User: The target is the HTH-type transcriptional repressor YtrA, from Bacillota.

Target sequence: MLDFSSLILNNKDPVYIQIAGFVKRKILLRQAQTGTELPSRRELAAVLNINPNTAQKAYKLMEDEGFIVTNTNVGSMVYVDAPIYSKIEAELTEAMVNEFVSAAKEVNLSFKKVIQMLTDKWDSD

Starting binder: SSEEEREKEEKLREAKRRAKFLIRRAQRAADSGEATEEEEDRMLREIAAVLAKIFWLKAQLEELRQQ

Computed backbone of the complex, before any changes:
Amino acid sequence: MLDFSSLILNNKDPVYIQIAGFVKRKILLRQAQTGTELPSRRELAAVLNINPNTAQKAYKLMEDEGFIVTNTNVGSMVYVDAPIYSKIEAELTEAMVNEFVSAAKEVNLSFKKVIQMLTDKWDSD
Amino acid sequence: SSEEEREKEEKLREAKRRAKFLIRRAQRAADSGEATEEEEDRMLREIAAVLAKIFWLKAQLEELRQQ
Repeated sequence: MLDFSSLILNNKDPVYIQIAGFVKRKILLRQAQTGTELPSRRELAAVLNINPNTAQKAYKLMEDEGFIVTNTNVGSMVYVDAPIYSKIEAELTEAMVNEFVSAAKEVNLSFKKVIQMLTDKWDSD
Repeated sequence: SSEEEREKEEKLREAKRRAKFLIRRAQRAADSGEATEEEEDRMLREIAAVLAKIFWLKAQLEELRQQ
């Protein structure tokens, strides 16, 4: 069963988005795979100290995105084939790229400054 | 498996080489001052994508080695 105890929620993003992102990262890191069970919405809500309706919204989102399947008698589990794995990788990579560029702009780092910092770090290895 | 680990190690080496190439090319562009803002954004995003790939490959290798 997928363990959510290591998920640290922030105040910037909707909670259900953060839950879905956590599951995507576990899939990409091969820490979750087809057949990995998810806790019930009530169990997840208890672990994360959130409203069960928020947990349900996260499960609905993940089902809609196609990497979770739910049977009303059995519960929810990860279901990922190669195309879905590739989509998750591309999505998480794009998110990291956007966060990096956005963070540099927020602190007014110029292109020249960013590249100089990367050059200095890369050559020191 | 040992084969999967070796394949990811090779992909990691390739990603590191590409990162070095892209960073040096971007440094030359920064030094010349001739790149447009659009070209600079594209270069930065391309570098960030390779760094993200390196991050994922390292994490996947760490997971494989903990078997």

Expert: All structures and binding changes here come from a model's predictions for each variant, not from measurements.

User: What does changing the binder's glutamate 40 to phenylalanine do?

Expert: It is predicted to diminish binding. Both side chains rest against the target's Phe111, but the binder's Ala26 loses that ring and its Leu44 loses the target's Val114. The bulkier side chain may disturb neighboring packing.

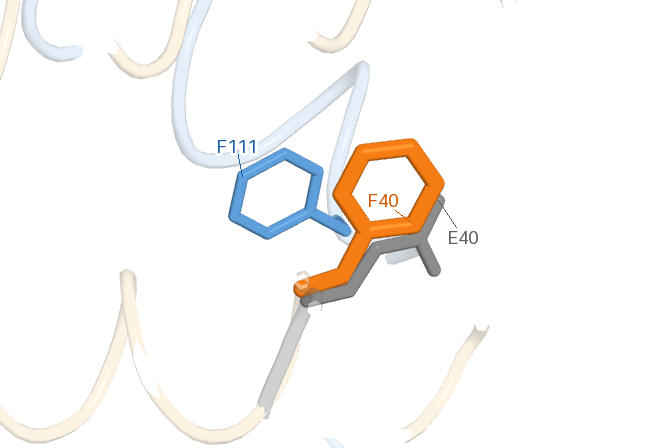
Glutamate 40 to phenylalanine beside target Phe111, with the old side chain gray, the new orange and target residues blue. In every panel, a dashed line is a polar contact in that particular model; the text counts only contacts that most of the models share.

User: And glutamate 63 to threonine?

Expert: This variant is more likely to bind, by the model, and becomes the best design so far. Glu63 hydrogen-bonds to the target's Gln31. Threonine instead bonds to the backbone of target Leu29 and nestles against Arg30 and Gln31, while the binder's Gln60 gains contact with Leu29. A short polar side chain seems to fit closer to this loop.

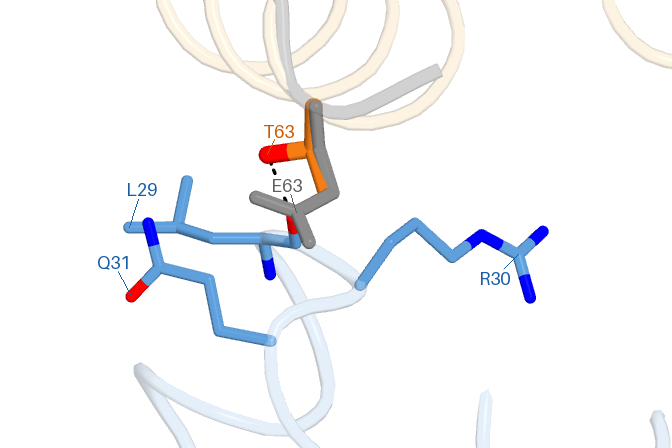
Glutamate 63 to threonine, with target Leu29, Arg30 and Gln31.

User: Keeping Thr63, what about lysine 16 to arginine?

Expert: Predicted binding is essentially unchanged, so lysine stays. Both residues are positive and only graze the target's Trp122.

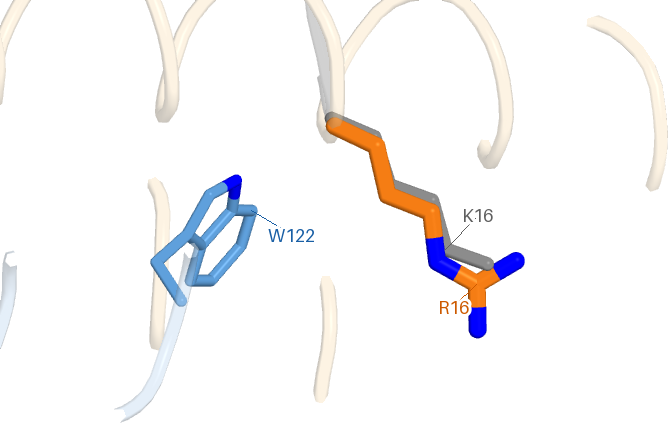
Lysine 16 to arginine, near target Trp122.

User: Alanine 30 to methionine?

Expert: That is expected to hurt. Alanine sits against the target's Phe111 and Lys112, whereas methionine meets Lys112 and Ile115. The binder's Gln27 loses Ile115, and its Leu44 loses target Val101, suggesting too little room for a long side chain.

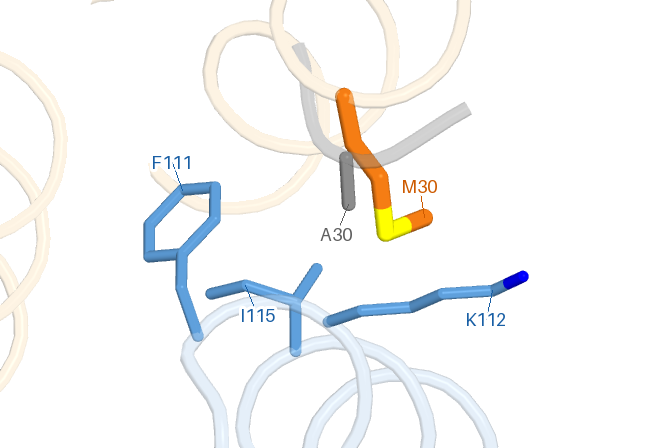
Alanine 30 to methionine, with target Phe111, Lys112 and Ile115.

User: How about glutamate 40 to alanine with arginine 45 to alanine?

Expert: The pair makes a far poorer predicted binder. Ala40 still touches the target's Phe111, but Ala45 gives up arginine's hydrogen bond to target Asn98 and hardly reaches Val97 and Val101, which arginine's long stem covers. The binder's Leu44 also loses target Phe100 and Val101. Removing arginine is a plausible cause, though the substitutions aren't separated.

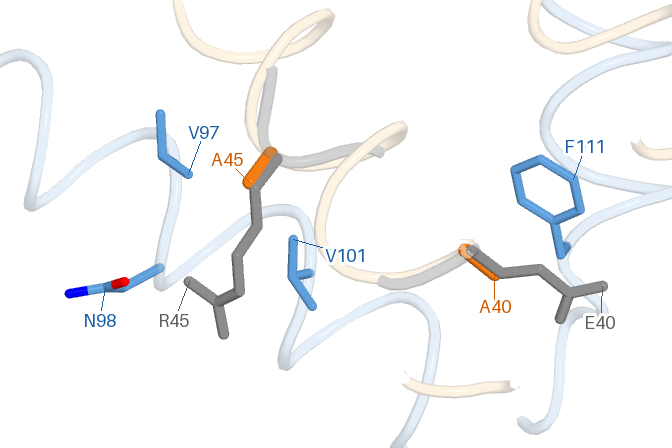
Arginine 45 and glutamate 40 to alanine, with target Val97, Asn98, Val101 and Phe111.

User: Arginine 24 to lysine?

Expert: The model finds little difference, and arginine remains. Neither residue makes a lasting contact with the target in this design.

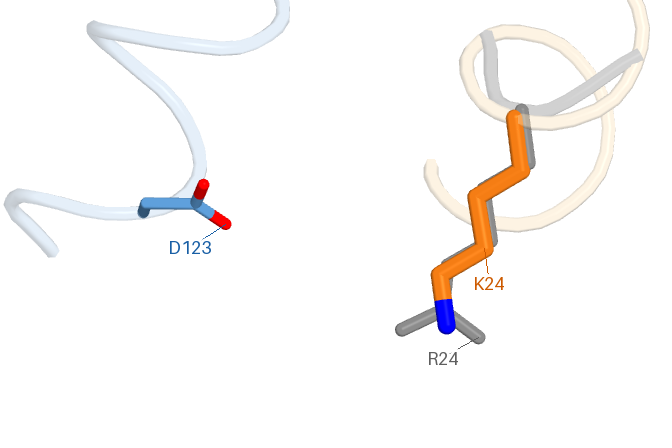
Arginine 24 to lysine, with target Asp123.

User: What of methionine 43 to phenylalanine plus isoleucine 54 to lysine?

Expert: Expected binding holds level, and neither is kept. Position 43 still lies against the target's Phe111 and position 54 against its Trp122, where lysine's hydrocarbon stem may stand in for isoleucine. The binder's Leu44 again loses target Phe100 and Val101, so that loss alone needn't be costly.

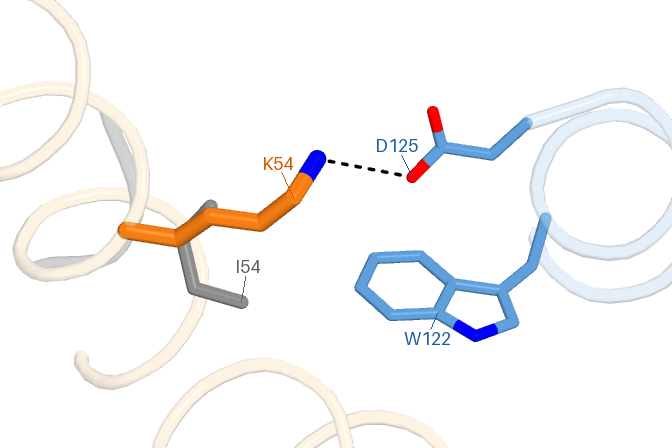
Isoleucine 54 to lysine, with target Trp122 and Asp125.

User: Leucine 44 to methionine?

Expert: It is about as likely to bind, by the model, so leucine stays. Methionine keeps the target's Phe100 and Val114 and trades Val101 for Phe111, apparently filling this hydrophobic patch comparably.

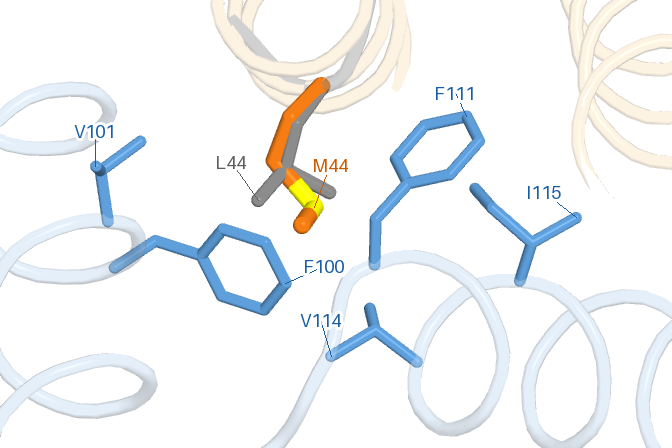
Leucine 44 to methionine, with target Phe100, Val101, Phe111, Val114 and Ile115.

User: Alanine 49 to glycine?

Expert: The prediction hardly moves, and alanine is retained. Both merely skim the target's Thr93 and Val97, so the methyl group probably contributes little there.

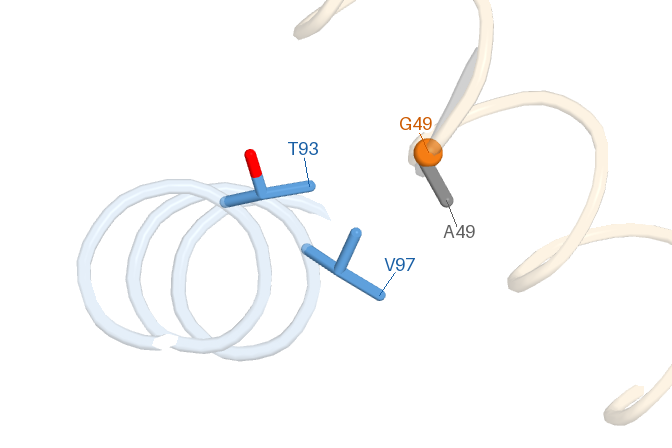
Alanine 49 to glycine, near target Thr93 and Val97.

User: And isoleucine 23 to leucine?

Expert: This is predicted to boost binding, and Leu23 joins Thr63 in the best design so far. Leucine keeps the target's Leu118 and Trp122 but leaves Thr119, and the binder's Gln27 loses its hydrogen bond to Thr119. These losses don't explain the gain; leucine may simply suit the helix better.

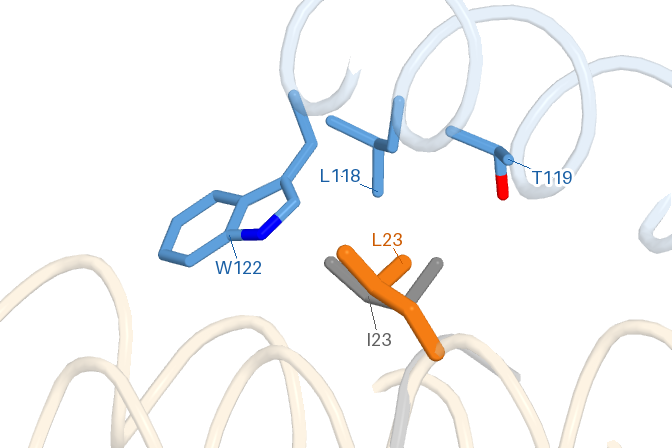
Isoleucine 23 to leucine, with target Leu118, Thr119 and Trp122.

User: From there, methionine 43 to valine with leucine 44 to isoleucine?

Expert: Together they have no clear predicted effect and are set aside. Val43 still meets the target's Phe111, and Ile44 holds Phe100, Phe111 and Val114, dropping only Val101. The patch seems to accept several aliphatic shapes.

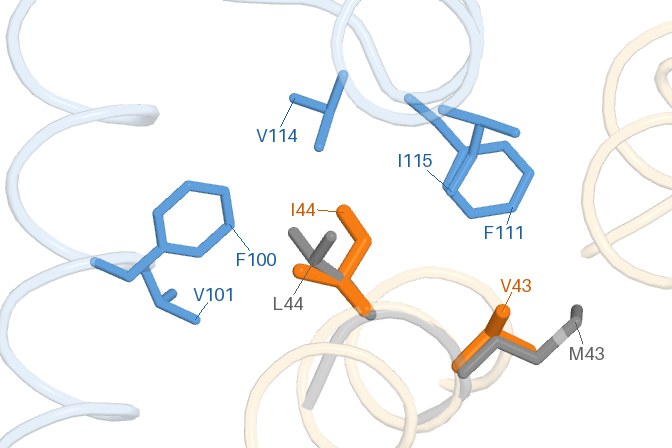
Leucine 44 to isoleucine and methionine 43 to valine, with target Phe100, Val101, Phe111, Val114 and Ile115.

User: Leucine 44 to phenylalanine with arginine 45 to glutamate?

Expert: This variant is much less likely to bind, by the model. Phe44 keeps leucine's contacts and adds the target's Ala104. Glu45 removes a like-charge pairing with target Lys105, but loses the Asn98 hydrogen bond and most contact with Val97 and Val101. Both variants lacking Arg45 drop sharply, which points to that residue, though crowding by Phe44 could contribute.

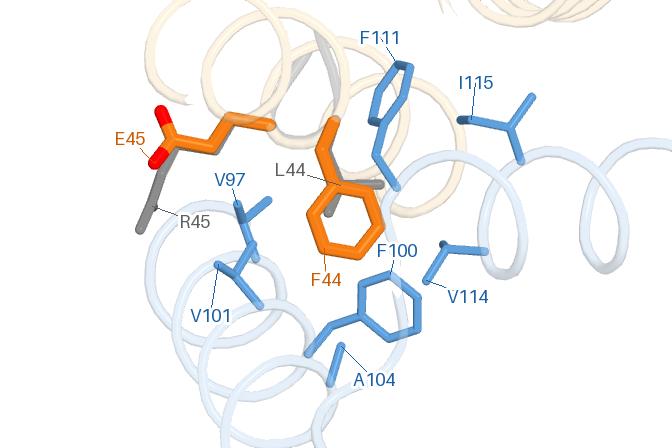
Leucine 44 to phenylalanine and arginine 45 to glutamate, with target Val97, Phe100, Val101, Phe111 and their neighbors.

User: Lysine 8 to isoleucine?

Expert: It is a similar predicted binder, so lysine stays. Isoleucine removes a positive charge near the target's Arg30 and forms no stable contact, suggesting that any repulsion is minor.

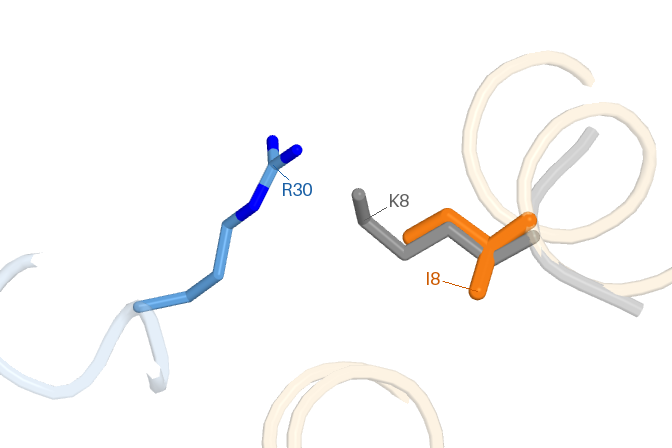
Lysine 8 to isoleucine, near target Arg30.

User: What about lysine 20 to aspartate with valine 50 to alanine?

Expert: The pair is expected to help, and both enter the best design so far. Asp20 keeps lysine's contact with the target's Trp122 and adds a hydrogen bond to it. The binder's Arg24 gains a salt bridge to target Asp123, although its Glu4 loses one to target Arg30 and its Leu51 leaves Leu118. Position 50 has no persistent target contact either way, so aspartate is the likelier cause, but it isn't tested alone.

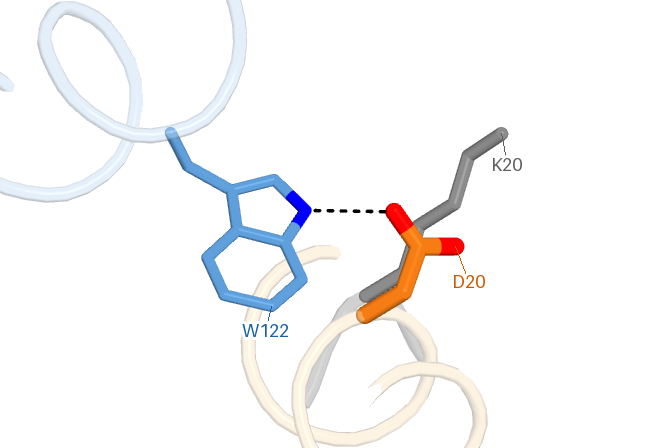
Lysine 20 to aspartate, beside target Trp122.

User: On that design, tryptophan 56 to phenylalanine?

Expert: Predicted binding stays much the same, and tryptophan remains. Phenylalanine keeps the target's Leu28, Leu92 and Met96, and touches Thr93 without tryptophan's hydrogen bond. Aromatic packing appears to matter more than that bond.

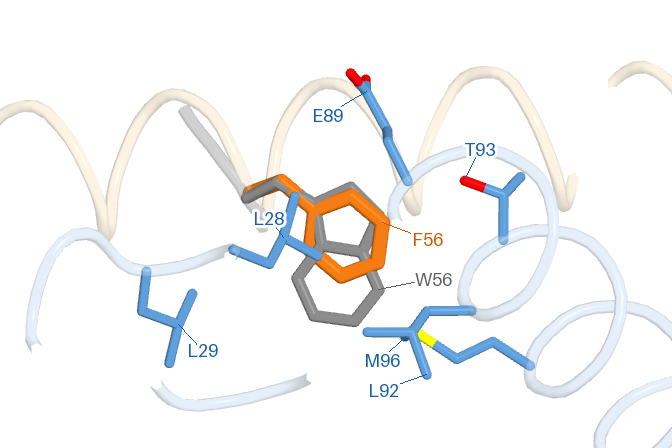
Tryptophan 56 to phenylalanine, with target Leu28, Leu29, Glu89, Leu92, Thr93 and Met96.

User: Glutamine 27 to arginine plus alanine 48 to leucine?

Expert: The model sees no real change, so neither carries forward. Position 27 shifts from the target's Ile115 to Thr119, while Leu48 meets Val97 and Phe100, as alanine does. The Arg24 salt bridge and some Leu44 contacts disappear, perhaps offsetting any benefit from the added bulk.

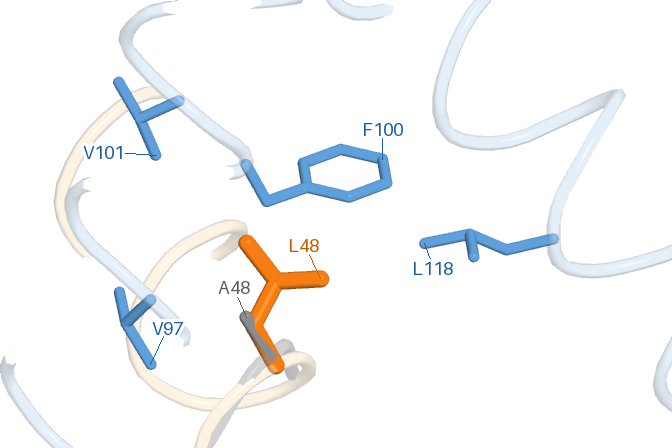
Alanine 48 to leucine, with target Val97, Phe100, Val101 and Leu118.

User: Alanine 52 to valine?

Expert: It is expected neither to help nor to hurt, and alanine stays. Valine presses against the target's Thr93 and Met96, which alanine only brushes, so extra contact alone doesn't guarantee a better prediction.

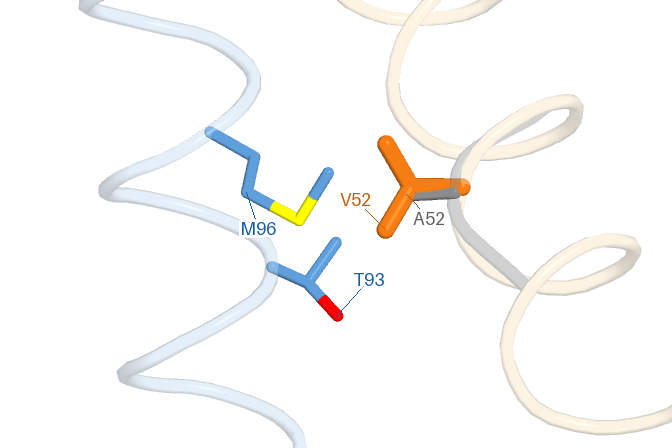
Alanine 52 to valine, with target Thr93 and Met96.

User: And lysine 8 to isoleucine, now with Asp20 and Ala50 present?

Expert: Predicted binding again stays level, and lysine is kept. Isoleucine scarcely touches the target's Arg30. The binder's Glu4 regains its salt bridge to Arg30, and its Leu51 regains target Leu118, without evident benefit.

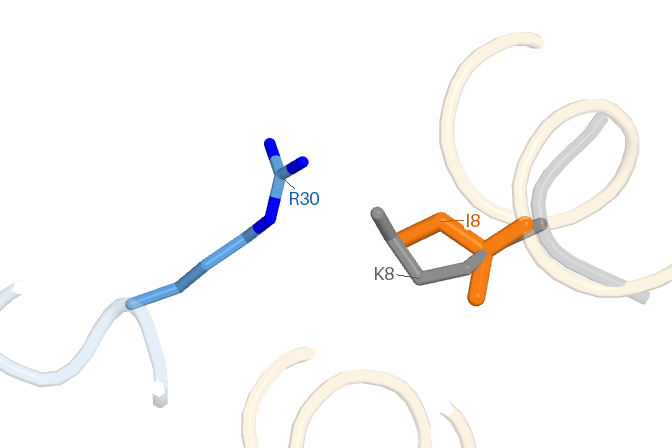
Lysine 8 to isoleucine, beside target Arg30.

User: Which design is best overall?

Expert: The one carrying Asp20, Leu23, Ala50 and Thr63. It is a far better predicted binder than the start, with a confidently modelled interface.

Its sequence: SSEEEREKEEKLREAKRRADFLLRRAQRAADSGEATEEEEDRMLREIAAALAKIFWLKAQLETLRQQ

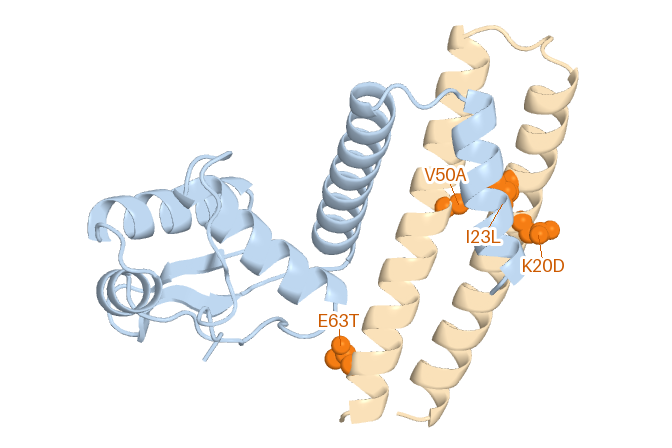
The final complex, with the target pale blue, the binder pale orange and changed side chains as orange spheres.

User: What does this target want from a binder?

Expert: The predictions favor two helices covering its hydrophobic surface, edged by polar contacts. Around the target's Trp122, they favor binder Leu23 and probably a hydrogen-bond acceptor such as Asp20, with Arg24 reaching target Asp123.

Against the target's Val97, Phe100, Val101 and Phe111 patch, they favor medium hydrophobic side chains at binder positions 43 and 44, a small one at 30, and apparently Arg45, which also bonds to target Asn98. At the other end, either tryptophan or phenylalanine at 56 covers target Leu28, Leu92 and Met96, while a short polar Thr63 bonds to the target's Leu29 backbone.

The predictions argue against methionine at 30, phenylalanine at 40 and, on the evidence of paired substitutions, replacing Arg45. The substitutions tried at binder positions 8, 16, 49 and 52 make little predicted difference.